Mutating a minibinder against a plasmid mobilization protein

The target was a plasmid mobilization protein from Eubacteriales, or possibly one domain of it: MAEKDRLRTKKIQVFLTEAEHEFAKDKAKYSGLSMSELVRNLITEGAVIKYEMEGVSDVLKEINKIGTNINQIARKVNERDSVLEDDVEELKMQYEKIFELYINKLMGVE

The starting binder was this 72-residue minibinder: MASIEDRLEDLEDIIQAMEDFRNYYEEFEELLEDAKRTGSAEKFEEAGAVVDKIYLKTKARADRLLERARRR

Here is the predicted structure of the unmutated complex.
Amino acid sequence: MAEKDRLRTKKIQVFLTEAEHEFAKDKAKYSGLSMSELVRNLITEGAVIKYEMEGVSDVLKEINKIGTNINQIARKVNERDSVLEDDVEELKMQYEKIFELYINKLMGVE
Amino acid sequence: MASIEDRLEDLEDIIQAMEDFRNYYEEFEELLEDAKRTGSAEKFEEAGAVVDKIYLKTKARADRLLERARRR
Repeated sequence: MAEKDRLRTKKIQVFLTEAEHEFAKDKAKYSGLSMSELVRNLITEGAVIKYEMEGVSDVLKEINKIGTNINQIARKVNERDSVLEDDVEELKMQYEKIFELYINKLMGVE
Repeated sequence: MASIEDRLEDLEDIIQAMEDFRNYYEEFEELLEDAKRTGSAEKFEEAGAVVDKIYLKTKARADRLLERARRR
């Protein structure tokens, strides 16, 4: 890229303690980011915090749906003296959906 | 704006929450299979307790994220 066409032409400089530097380095590696990528994301993505909170709210809603469904199924079992296999499979699928929601929403995959 | 430390703590909380869901899955599944075998509503109540634990852990992490955001 020619110097005239460089996208990133500004830098900031910050001094870190040894502990702060190691902490940031470890977290960049853990996140799969370079240090520059980590810093840019932290500076530019106020939406990252908001997205994480919205994702957690969605997860909490799905957990509540499982709890409600469990209560409804327990009531059916008490009234009918039987357990429907489809009800059990539905609960397992709902639980697995929560795990997928964490992967897809909170980690930035779709 | 969040500090680097705060954002890294937020990410760690999210990853830990995923591990919590994975760790509790076996207990949840076993209780549901027991409910099928026994025809007992009590096993569904025990599975509900697992869901309550996951809910409370997830909410505690959300509350920490909110508290860190307010400090910013």

Every structure here was predicted, and every effect came from comparing computed interfaces rather than from measurement.

1. The first mutant combined E33D, A47V and R72A. On the binder's first helix, E33 formed a salt bridge with target K92; on the second, A47 grazed target I70; and the terminal R72 had no steady partner. For this mutant, predicted binding to the target deteriorated, so the starting sequence remained the working design. D33 kept the bridge and V47 rested against I70, but binder F44 lost target L91. That loss may have mattered, though no single mutation could be blamed.

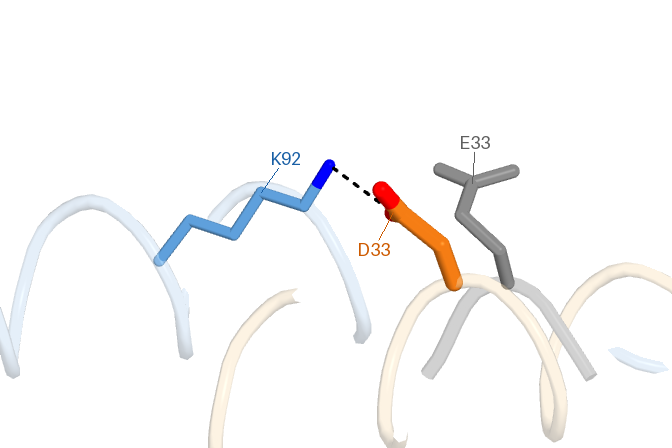
E33D beside target K92, with the old side chain gray and overlaid on the new pose, the new one orange and the target's residues blue. Only one of the repeated predictions is pictured each time, with dashes for its possible hydrogen bonds; the text follows the consensus of the predictions, so the two can differ.

2. Next came E5L and E12D, both in the first helix. E5 lay against target F23, while E12 made no lasting contact. The mutant, modelled in complex with the target, was seemingly about as good a binder, and it was not kept. L5 still met F23 and D12 stayed free, suggesting that a greasier partner for that ring offered little.

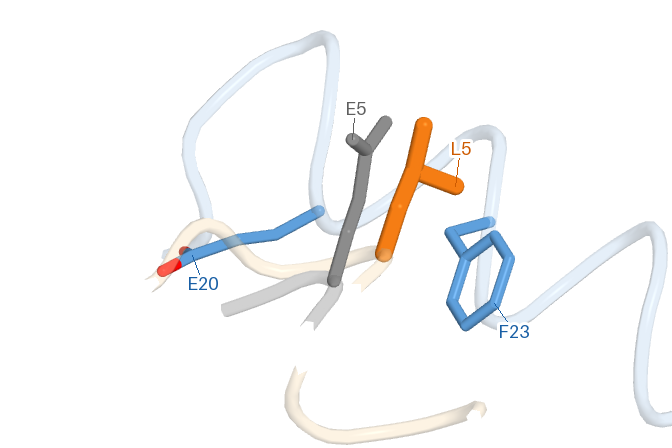
E5L with target E20 and F23.

3. I14V and A41E changed both helices. I14 touched target L106, and A41 sat against target A74 and V77. Introducing the pair sharply lowered the binder's predicted affinity, and both were dropped. The mutant could not be placed reliably on the target. A charged glutamate may have suited that nonpolar patch poorly, or trimming the isoleucine may have cost useful packing.

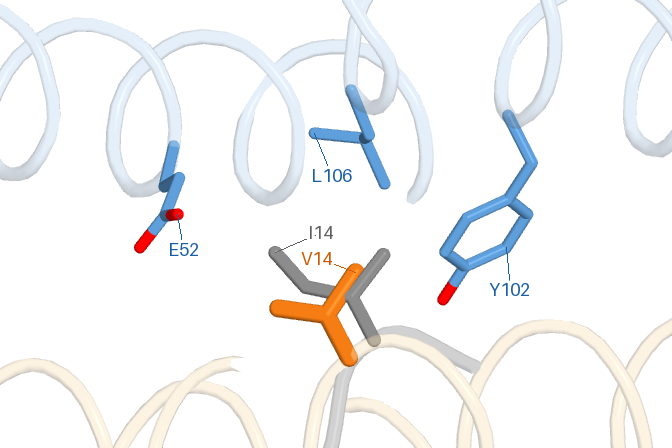
I14V overlaid on the earlier pose, with target E52, Y102 and L106.

4. R7V and K59A each removed a positive charge. R7, in the first helix, brushed target E45 and G46, while K59, in the second, leaned on target L60. Predicted engagement of the target waned, and the working design stood. No dependable pose emerged, so there were no new contacts to explain the decline.

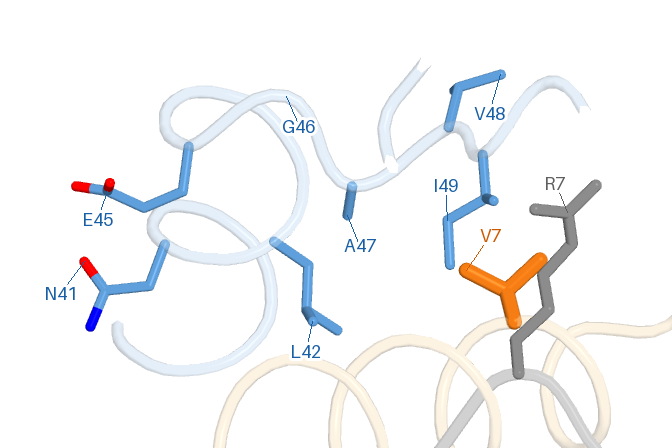
R7V with the nearby target stretch, including E45, G46 and I49.

5. A17Y and A69L enlarged two alanines. A17, in the first helix, touched target Y102; A69, late in the second, had no regular partner. For this mutant, predicted binding improved, and it became the working design. Y17 stayed against Y102, L69 reached target I49, and in a shifted pose binder R61 formed a salt bridge with target E52. The larger side chains plausibly buried more surface, although their contributions were not separated.

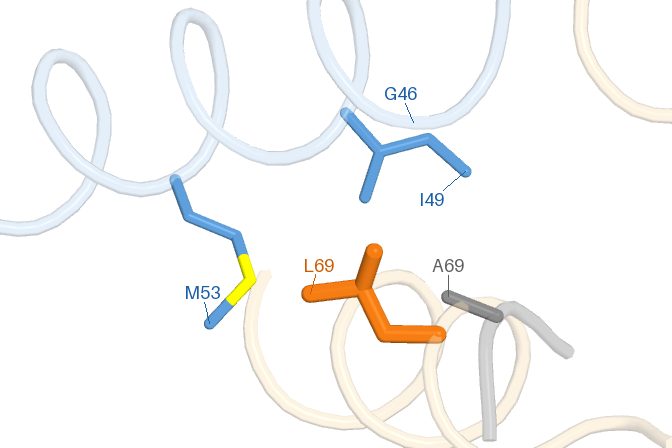
A69L with target G46, I49 and M53, the old binder overlaid on the new pose.

6. E29D shortened a first-helix glutamate that both lay against target K92 and paired with its charge. Modelled with the target, this mutant seemed much the same as a binder, and the working design kept E29. The aspartate preserved the salt bridge but gave up the packing, while binder L32 picked up contact with K92. The glutamate's extra length was apparently dispensable.

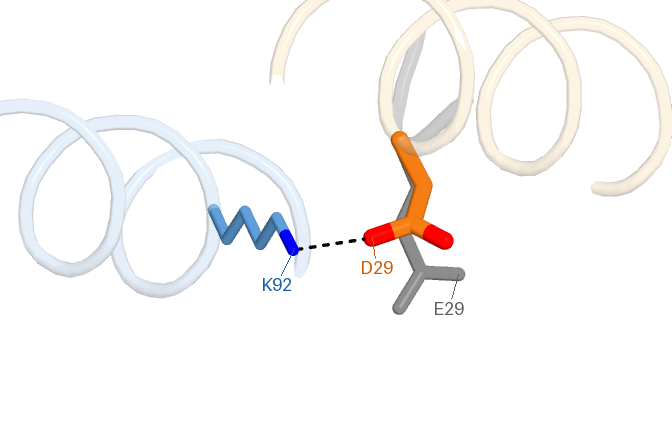
E29D beside target K92.

7. E45Q swapped an acid for an amide at a second-helix position with no stable target contact. Introducing it raised the predicted affinity, and it was carried forward. The pose shifted, and Q45 settled against target A74 and N78, hydrogen bonding to N78 and to the backbone of A74. Unlike a charged glutamate, glutamine can donate a hydrogen bond to a backbone carbonyl, which likely explained the gain.

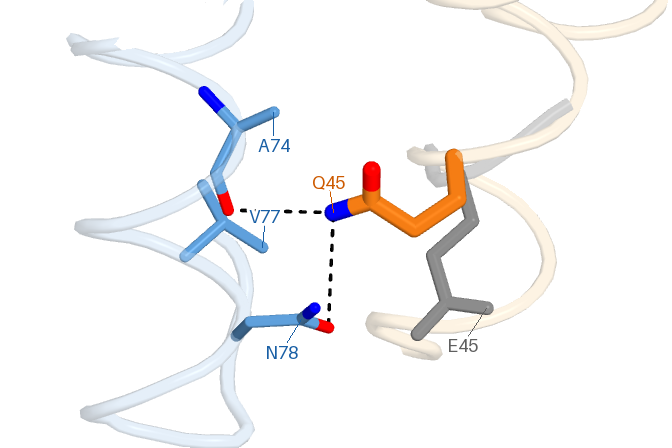
E45Q with target A74, V77 and N78, the old binder overlaid on the new pose.

8. Y25P was paired with Q45R. Y25, in the first helix, met target Y95 through packing and a backbone hydrogen bond, and Q45 held target A74 and N78. Predicted engagement waned steeply, and neither mutation was kept. The complex had no trustworthy arrangement. Proline lacks the amide hydrogen that a helix relies on and may have distorted this one, while arginine may not have fitted the glutamine's site.

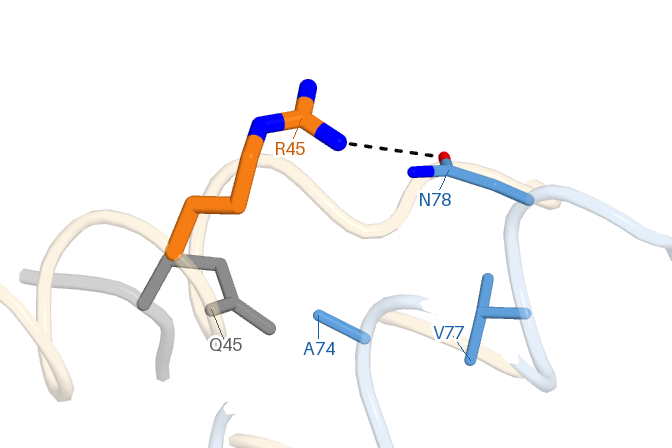
Q45R with target A74, V77 and N78.

9. F44L and A62T both lay in the second helix. F44 nestled among target I73, V77, V83, D87, V88 and L91, whereas A62 only skimmed target L60, I63, Y102 and L106. For this mutant, computed binding deteriorated greatly, leaving the working design unchanged. In a shifted pose, T62 met target V56, and L44 reached only target I73, A74 and V77. Leucine was probably too small to span the phenylalanine's pocket, though the threonine could also have contributed.

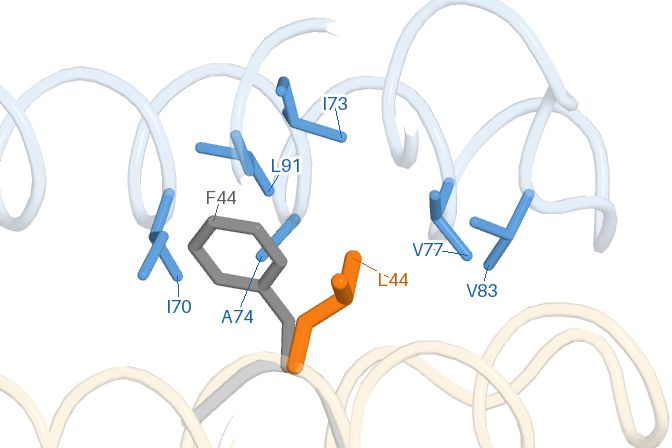
F44L with target residues including I73, V77, V83 and L91, the old binder overlaid on the new pose.

10. F21M and F28Y altered two rings on the first helix. F21 touched target Y95 and F99, with a backbone hydrogen bond to Y95, and F28 lay against target L91, K92 and Y95. The mutant, modelled with the target, was seemingly a far weaker binder and was set aside. Its placement was uncertain; either losing a ring or adding a hydroxyl might have disturbed the packing around Y95.

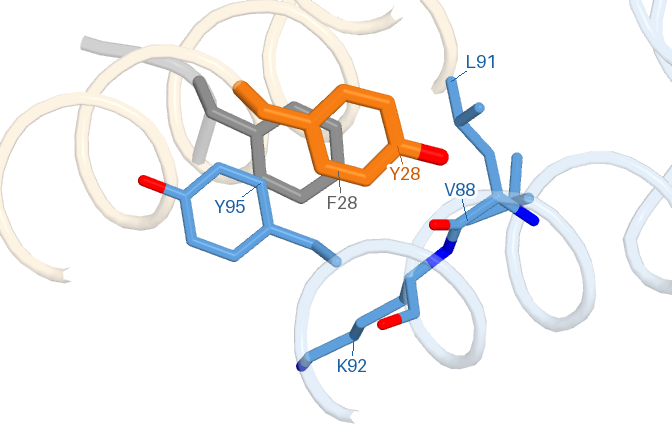
F28Y from the double mutant, overlaid on the earlier pose with target V88, L91, K92 and Y95.

11. F28Y was then made alone, on the ring facing target L91, K92 and Y95. Introducing it greatly lowered the predicted affinity, so F28 stayed. Again no reliable pose was found. The added hydroxyl was thus enough to do the damage without F21M, perhaps because it put a polar group into a snug, largely nonpolar space.

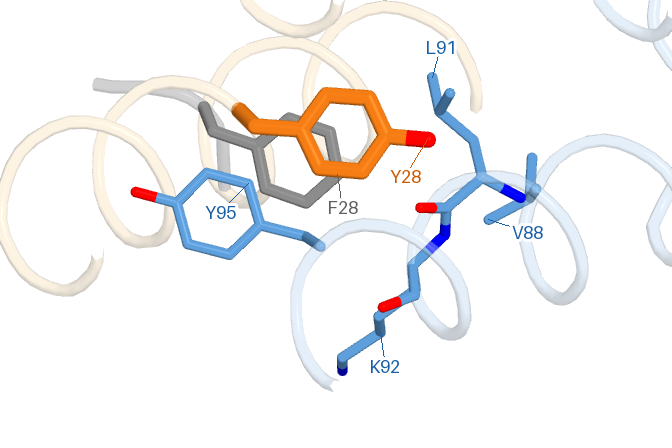
F28Y alone, overlaid on the earlier pose with target V88, L91, K92 and Y95.

12. Y25S came with E29D. Y25 still rested on target Y95 and shared a backbone hydrogen bond with it, while E29 by now scarcely reached target K92. Predicted engagement intensified, and both mutations entered the working design. S25 kept those contacts and added a hydrogen bond to Y95, whereas D29 had no steady partner. That bond was a plausible source of the gain, but E29D had been tested alone only in an earlier design, so the credit remained uncertain.

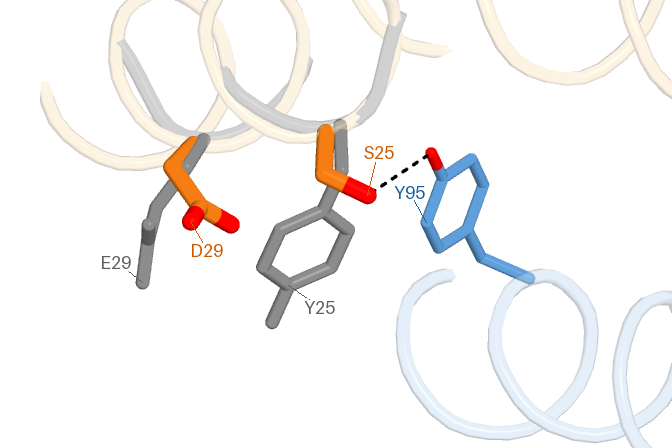
Y25S and E29D with target Y95, the old binder overlaid on the new pose.

13. F28Y returned, now with serine a helical turn away at position 25. F28 still contacted target L91, K92 and Y95. For this mutant, predicted binding deteriorated severely, and it was discarded. The binder adopted a different pose, in which Y28 touched L91 and Y95 and hydrogen bonded to the backbone of L91. The hydroxyl seemingly found a partner only at the expense of a better overall fit.

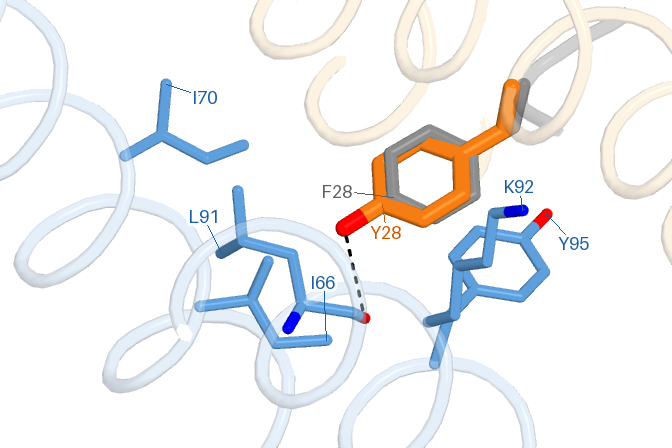
F28Y with target I66, I70, L91, K92 and Y95, the old binder overlaid on the new pose.

14. Y17F, F21L and A41V came together. Y17 touched target Y102 and I103, F21 touched target Y95 and F99, and A41 touched target D81. Modelled in the complex, this mutant was seemingly a stronger binder, and it became the working design. F17 met F99 and Y102, L21 kept F99, and V41 spread across target V77, D81, S82 and V83. The pose also shifted, bringing binder A2 and R7 against target E110 and V109, respectively. Fuller packing by valine may have helped, but none of the three was tested alone.

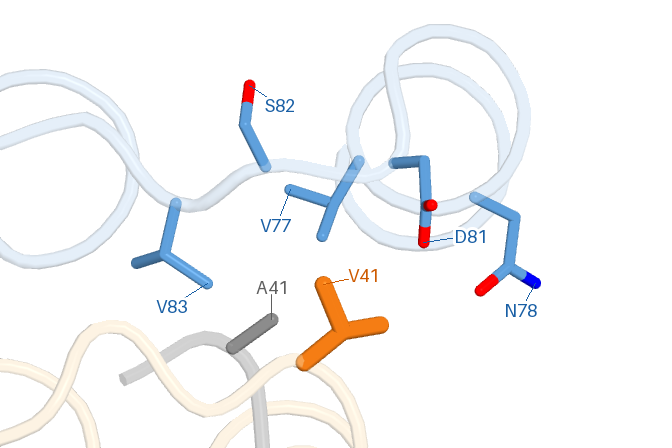
A41V with target V77, N78, D81, S82 and V83.

15. F28L and L69F removed a ring from one helix and added one to the other. F28 sat against target L91, K92 and Y95, and L69 against target Y51, E52, M53 and V56. Introducing them lowered the predicted affinity by a wide margin, and neither was retained. F69 had the same partners as the leucine, but L28 held only Y95, and binder A2 and R7 lost their contacts with target E110 and V109. Thinner packing at position 28 seemed the likelier cause, though crowding at 69 could not be excluded.

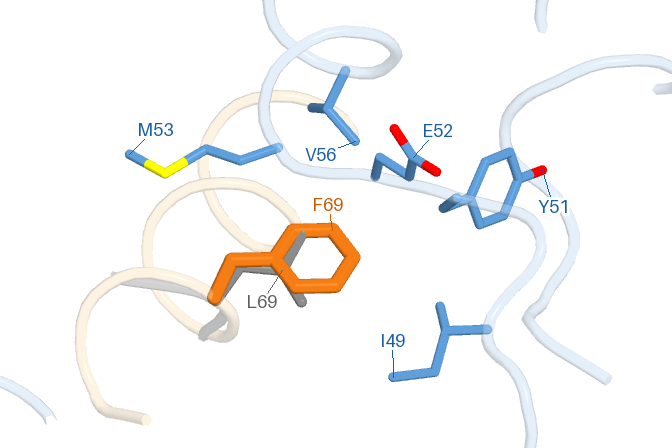
L69F with target I49, Y51, E52, M53 and V56, the old binder overlaid on the new pose.

16. V41A and I54G shrank two side chains on the second helix. V41 contacted target V77 and the loop from D81 to V83, and I54 lay on target Y95 and F99. Predicted engagement fell away sharply, and the working design was left as it was. No convincing pose remained. Since earlier designs had tolerated alanine at 41, suspicion fell more on the glycine, which removed a hydrophobic side chain and may have loosened the helix.

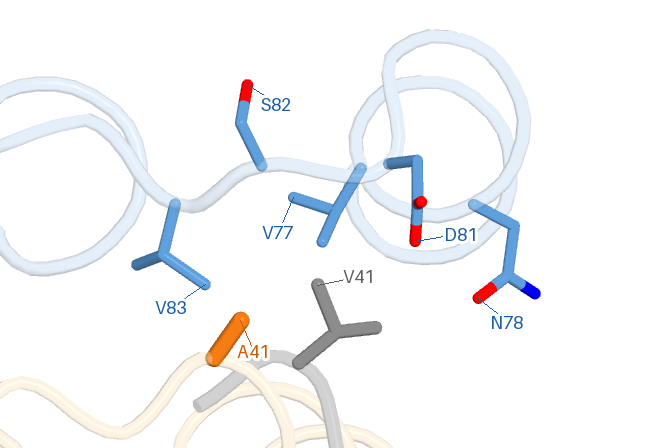
V41A overlaid on the earlier pose, with target V77, N78, D81, S82 and V83.

The best design overall was mutant 14, which differed from the start by A17F, F21L, Y25S, E29D, A41V, E45Q and A69L. It was predicted to bind far better than the starting binder, with a confidently modelled interface. Its sequence was: MASIEDRLEDLEDIIQFMEDLRNYSEEFDELLEDAKRTGSVEKFQEAGAVVDKIYLKTKARADRLLERLRRR

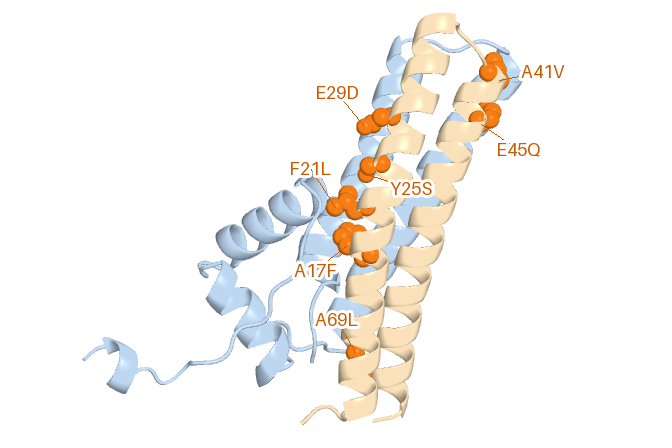
The final complex, with the target pale blue, the binder pale orange and the side chains that differ from the start as orange spheres.

So what did this target want? The predictions favored a long hydrophobic face built from both binder helices. They favored phenylalanine at 28, against target L91, K92 and Y95, and apparently also at 44, in the pocket lined by target I73, V77, V83 and V88. Binder F17, L21 and I54 together covered the target's aromatic row of Y95, F99 and Y102. Toward the two ends of the second helix, the preferred designs had medium-sized nonpolar residues: V41 by the target loop around S82, and L69 by target Y51, M53 and V56.

Among polar groups, the predictions favored neutral hydrogen bonders, most clearly glutamine at 45 for target A74 and N78, and probably serine at 25 for target Y95. What they most clearly disfavored was tyrosine at 28. With less certainty, because these mutations came in pairs, they also argued against leucine at 28 or 44, a charge at 41 or arginine at 45, and helix breakers such as proline at 25 or glycine at 54.